# Mutating a minibinder against Clostridium stage V sporulation protein G

Target sequence: MEITNIKIIKNESILKNTNLKGFAAITIDGEFVVNGIRIIEGKRGIFLDFPSRKNKVGRYINVAFPISNEARKKIEDAVMKVYNDKKE

Starting binder, 84 residues: GPIEPGLSEPQAMQRAFRILTRIIMRAGPSREPFRRMIRRELKRPYSEKTKRALRRFLKLSPKEFRKFKKNAPKIAELLEMPPQ

Predicted starting complex, target first:
């Protein structure tokens, strides 16, 4: 599995003083896109919150997310490198 | 995640971004018509967290407004919103 493209919008360039630090979209193997990833400041640092939707009973469920620790770390490292390098 | 005690503040802010990117992409170049649209949107039955997030956009500086308007199409794409 390769992360072949990453697009990021930093919220600090638009609206300051919020836990939502930005949005990310990733392309996997040049063929599959995951949009709507949130970049969030938590107590232990910045983390990714993968896309979710509200179901009929009002509960949120993730609709696209890494299922292995290896895949999660690969996505997180790739997104955070771009996030930290992006100047706005 | 799989356990949510309701809408978090980052989720409410993301919802506000989703709502207001659609509005600003259809608004003219001026900040005041956009602010008027936000005031109208605040009359809808949103949660208090969502209303607080929407109110943040009433206070955009001219620089912040221009940044938001410039980035609105990209933000809409990242949030999987249909085009307006």
């Amino acid at each position: 599995m390769e992360i072949t493209n990453i697009k990021i919008i930093k919220n600090e360039s638009i609206l300051k003083n919020t836990n939502l630090k930005g949005f990310a979209a990733i392309t996997i193997d040049g063929e599959f896109v995951v949009n709507g990833i949130r970049i969030i400041e938590g107590k232990r640092g910045i983390f990714l919150d993968f896309p979710s939707r509200k179901n009929k009973v009002g509960r949120y469920i993730n609709v696209a997310f890494p299922i292995s620790n290896e895949a999660r770390k690969k996505i997180e490292d790739a997104v955070m490198k771009v996030y930290n390098d992006k100047k706005e | 995640g799989p356990i949510e005690p309701g809408l978090s503040e980052p989720q409410a802010m993301q919802r506000a971004f989703r709502i207001l990117t659609r509005i600003i992409m259809r608004a003219g170049p001026s900040r005041e018509p956009f602010r008027r649209m936000i005031r109208r949107e605040l009359k809808r039955p949103y949660s208090e967290k969502t209303k607080r997030a929407l109110r943040r956009f009433l206070k955009l500086s001219p620089k912040e407004f221009r940044k938001f308007k410039k980035n609105a199409p990209k933000i809409a794409e990242l949030l999987e919103m249909p085009p307006q």

The site centred on hydrophobic target residues: I9 and F23 on strands, I14 on a helix, and L15 and L20 in a loop. The binder covered them with helices 1, 3 and 4, while its Q14 hydrogen-bonded to target R38 and its E77 formed a salt bridge with target K7. All structures and effects described here were computed, not measured.

Each variant was built on the best design so far, called the reference, and compared with it. Mutations always refer to the binder.

## N71L and L78I

With N71L and L78I together in helix 4, predicted affinity was much higher, and both were carried forward. Binder N71 had only grazed target I9 and I14, whereas leucine settled against them. Isoleucine at 78 kept the contacts with target I9, F23 and A25 and the backbone hydrogen bond to G36, and also reached K7, I8 and A24. Fuller hydrophobic coverage probably helped, though neither mutation was tested alone.

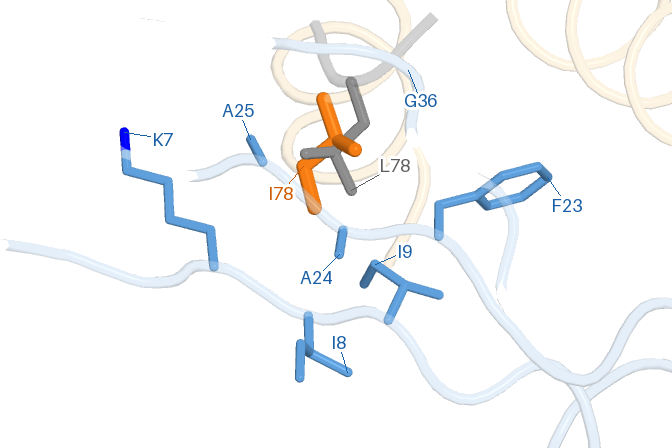
L78I, with the old side chain gray, the new one orange, and target residues including I9, F23 and A25 blue. Here and below, any dashes link polar atoms that lie close in one sampled model; a bond that most other predictions lack is treated as absent in the text.

## P5W

P5W scored about level with the reference and was not kept. The loop proline had brushed target G58 and Y60. Tryptophan also came near target K54 and V57, but every contact stayed marginal, so its large ring apparently found nowhere to bury itself.

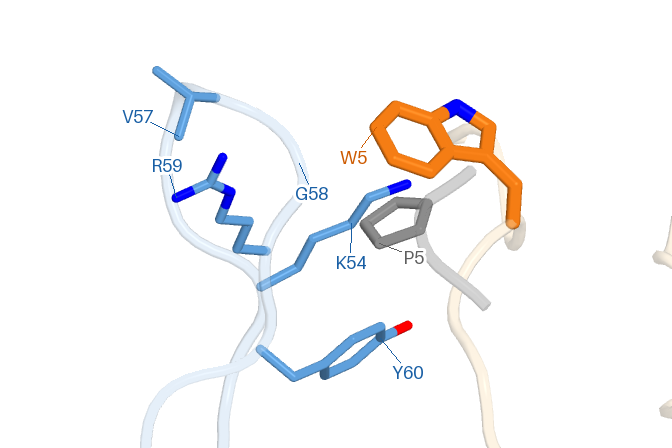
P5W near target K54, V57, G58 and Y60.

## P10E

The P10E variant was predicted to bind far more weakly. In helix 1, proline had rested against target I40. Glutamate kept that contact and hydrogen-bonded to target N19, while binder L60 lost target L15. The new bond may not have repaid the cost of partly burying a charge.

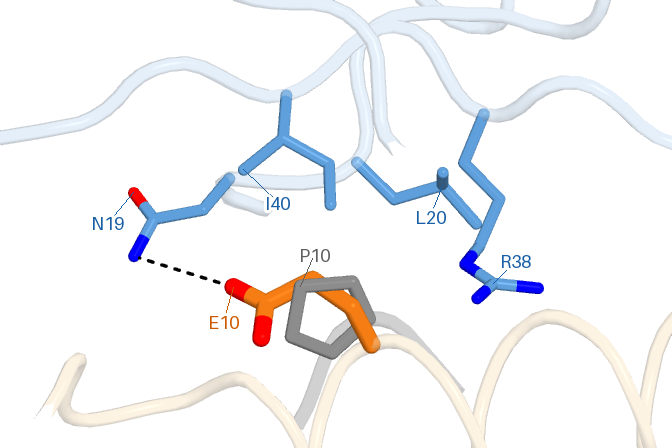
P10E with target N19, L20, R38 and I40.

## L60M

L60M left predicted affinity essentially unchanged, so leucine stayed. This loop residue had touched target I14 and L15, and methionine held only L15. Another nonpolar side chain of similar size seemed acceptable here, even without the I14 contact.

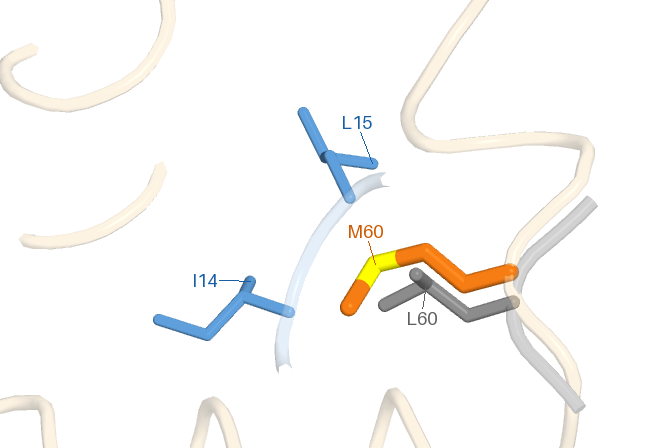
L60M beside target I14 and L15.

## E4D

The E4D variant scored above the reference and replaced it. Glutamate, in the binder's opening loop, had only skimmed target Y60, and the shorter aspartate made no lasting target contact. The contacts did not explain the gain.

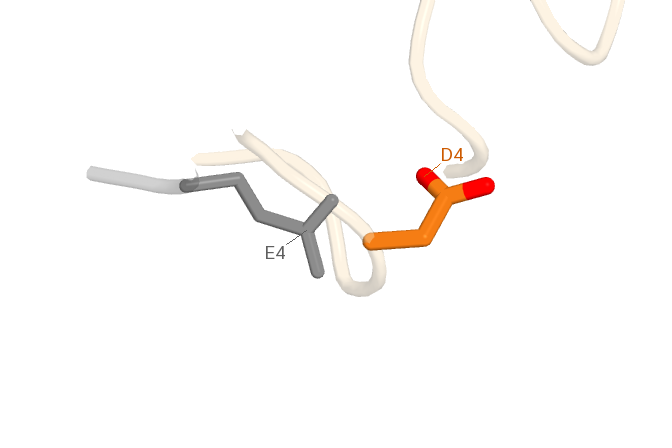
E4D, with the old binder laid onto the new pose and no target residue close enough to draw.

## I78W

I78W was expected to be a much weaker binder. Tryptophan touched the same target strand residues as isoleucine, but the backbone hydrogen bond to target G36 disappeared. So did the hydrogen bonds from binder Q11 to target S52 and from binder K74 to the target I8 backbone. The site had accommodated leucine and isoleucine, so the indole was probably too bulky to let the backbones meet.

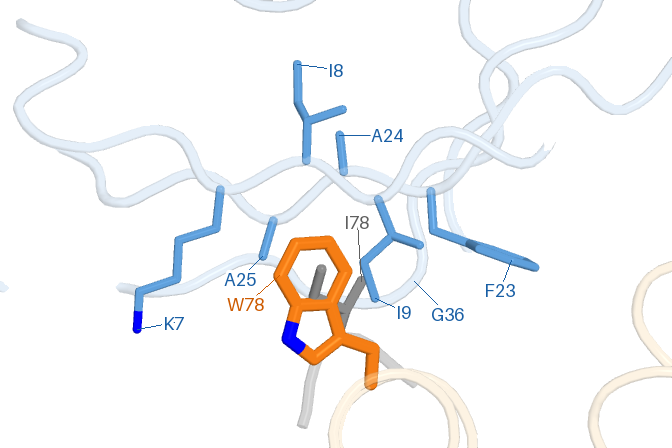
I78W among target K7, I9, F23, A25 and G36.

## R56K and L71K

Combining R56K with L71K made predicted affinity much lower. Binder R56 had lain against target L15 and hydrogen-bonded to the K16 backbone, but lysine hardly reached that loop. Binder K71 still contacted target I9 and I14, adding a hydrogen bond to the target K10 backbone and a salt bridge with target E88. Losing the arginine's hold, placing a charge against hydrophobic residues, or both could have outweighed those additions.

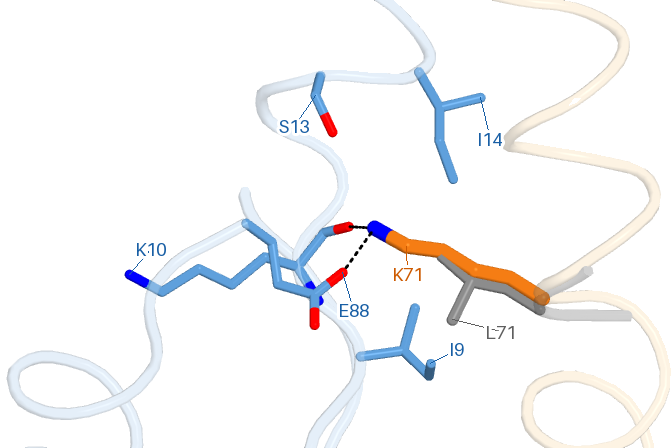
L71K with target I9, K10, I14 and E88.

## L60R

L60R scored far below the reference. Leucine had contacted target I14 in this comparison, whereas arginine lay against L15, and binder L71 lost target I9. Binder F17 and F57 picked up target I14 without rescuing the variant. Since methionine had given up I14 harmlessly, arginine's charge was the likelier problem.

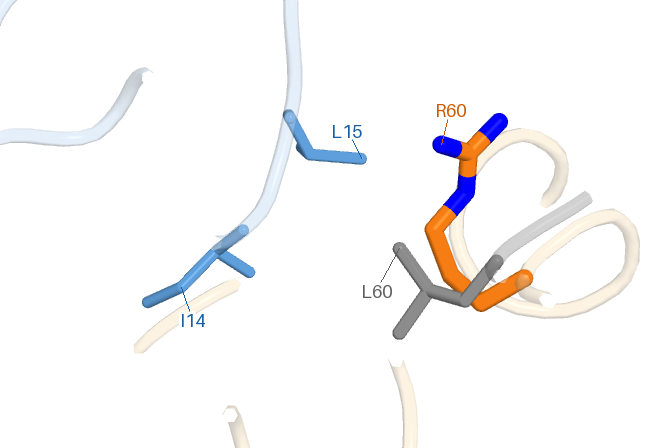
L60R beside target I14 and L15.

## Q14L

Q14L was predicted to bind about as tightly as the reference and was not adopted. Leucine preserved glutamine's contacts with target F23 and R38 but could not hydrogen-bond to R38. That bond may have contributed little, or nonpolar contact with F23 may have offset its loss.

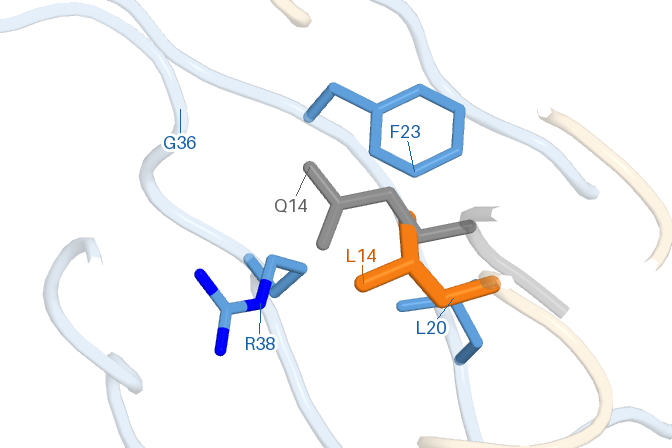
Q14L with target L20, F23, G36 and R38.

## P10A

Predicted affinity was lower with P10A. Alanine touched target L20 and I40 just as proline had, but binder L7 moved from target Y60 to F47 and D49, and binder I78 lost target I9. Proline's rigid ring may have helped position helix 1 and the preceding loop.

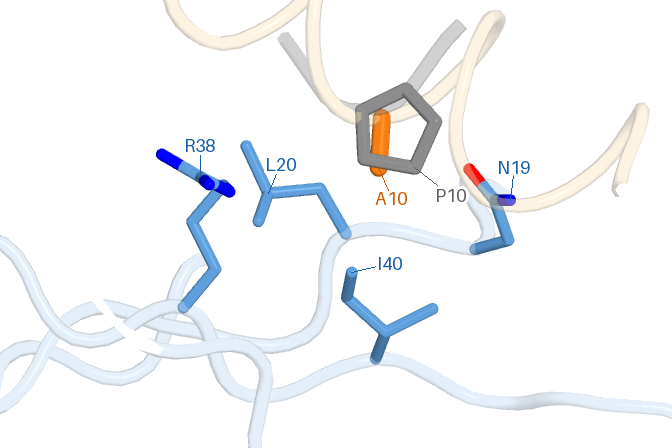
P10A near target N19, L20, R38 and I40.

## P10E on the D4 background

Tried on the reference that now carried D4, P10E again scored far below it. Glutamate retained target I40 but lost L20, and this time made no hydrogen bond to N19. The repeat supported the idea that a carboxylate suited this hydrophobic spot poorly.

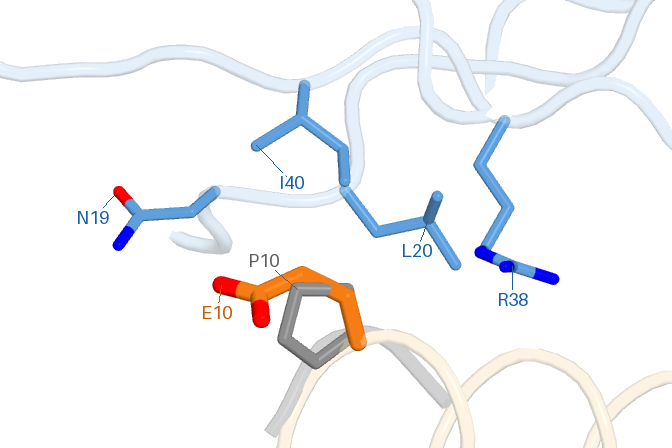
P10E alongside target N19, L20, R38 and I40.

## E80D

The E80D variant was expected to be a stronger binder and became the reference. Both side chains, in the loop after helix 4, contacted target N35. Aspartate held the same charge closer to the backbone, but no contact change accounted for the improvement.

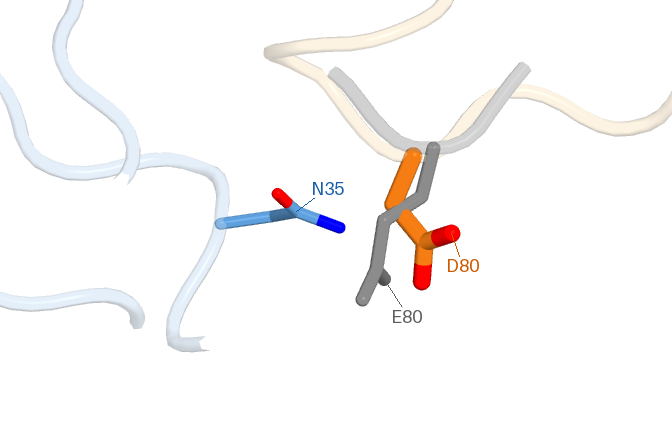
E80D next to target N35.

## M13E and L60K

Together, M13E and L60K were predicted to weaken binding greatly. Binder M13 had covered target L15 and L20, while glutamate kept L20 and hydrogen-bonded to T18. Lysine at 60 traded packing against target I14 and L15 for a hydrogen bond to the I14 backbone. Both positions thus withdrew nonpolar cover from target L15, a plausible cause, though their separate effects were unknown.

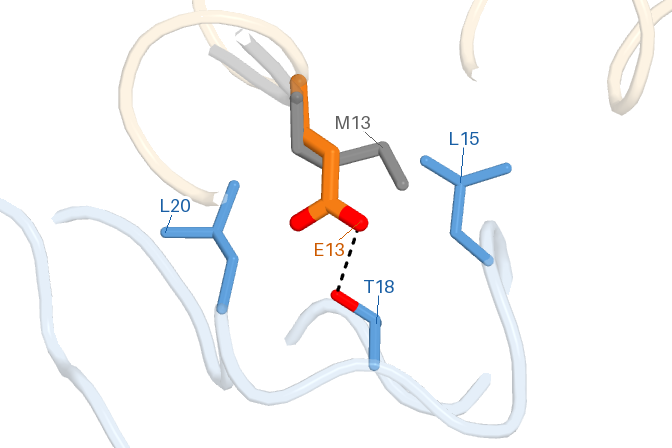
M13E with target L15, T18 and L20.

## P10F and E64L

The variant carrying P10F and E64L scored far below the reference. Previously, binder P10 had sat against target L20 and I40, and binder E64 had just grazed target I14. The new complex could not be modelled reliably, leaving no contacts to interpret. Crowding by phenylalanine was possible, but E64L could not be excluded.

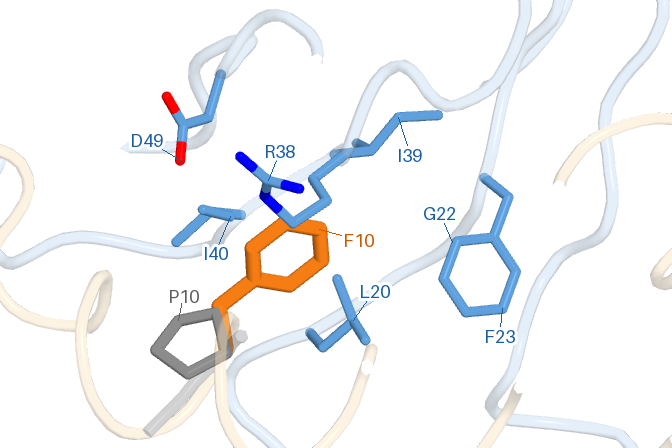
P10F, with the variant laid onto the earlier design's pose, near target L20, F23, R38 and I40.

## F17Y

F17Y was predicted to bind more weakly. Tyrosine kept this helix 1 position's contacts with target N11, L15 and F23, added I14, and hydrogen-bonded to N11. The contacts alone did not explain the drop, although removing water from the hydroxyl may have cost more than the bond returned.

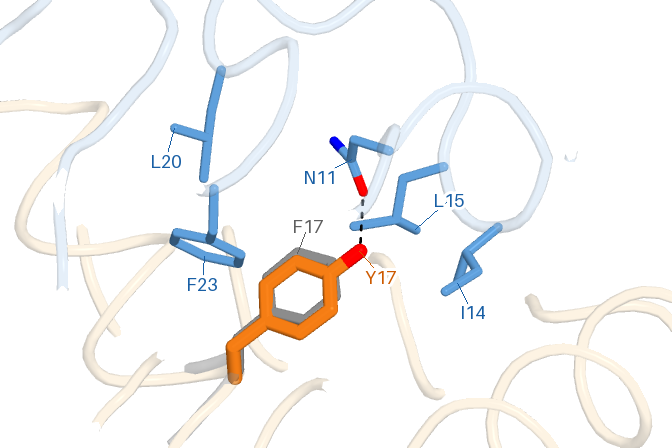
F17Y among target N11, I14, L15 and F23.

## E77W

E77W lowered predicted affinity. Tryptophan stayed against target K7 and reached A25, but gave up glutamate's salt bridge to K7. Charge pairing seemed more valuable here than extra nonpolar surface.

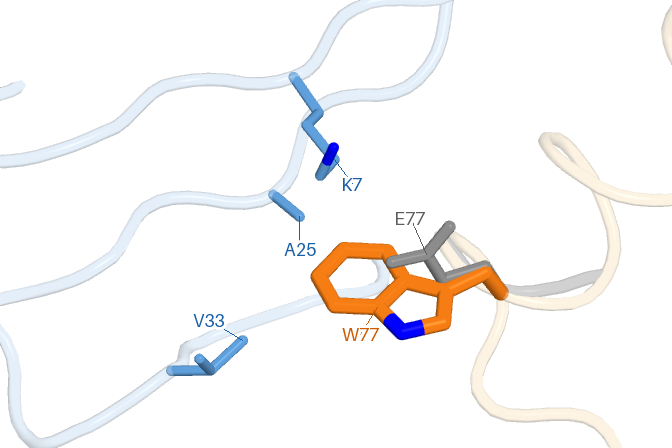
E77W with target K7, A25 and V33.

## The final design: E4D, N71L, L78I and E80D

The best design was the E80D variant, which scored far above the start and had a confidently modelled interface.

Final sequence: GPIDPGLSEPQAMQRAFRILTRIIMRAGPSREPFRRMIRRELKRPYSEKTKRALRRFLKLSPKEFRKFKKLAPKIAEILDMPPQ

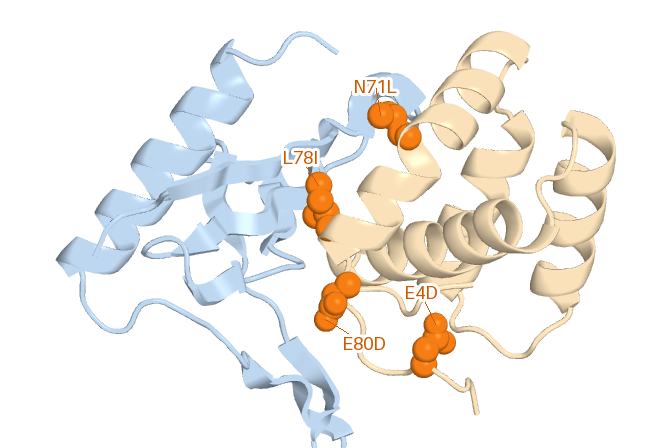
The whole final complex, with the target pale blue, the binder pale orange, and side chains that differ from the start as orange spheres.

## What the predictions favored

The predictions favored aliphatic side chains on binder helix 4, with L71 and I78, tested as a pair, covering target I9, I14 and F23. Binder P10, M13, F17 and L60 extended the nonpolar cover over target L15 and L20. Proline was preferred at 10 and phenylalanine at 17, while 60 accepted leucine or methionine and 14 accepted glutamine or leucine.

Around that core, the best design kept binder E77 paired with target K7 and binder R56 bonded to the target K16 backbone. Aspartate was favored at binder positions 4 and 80, for unclear reasons.

The predictions argued against charge at binder positions 10 and 60, and less certainly at 13 and 71, where it came with a second mutation. They also disfavored tryptophan at 77 or 78 and tyrosine at 17. New hydrogen bonds did not rescue variants that put polar groups against the target's hydrophobic patch.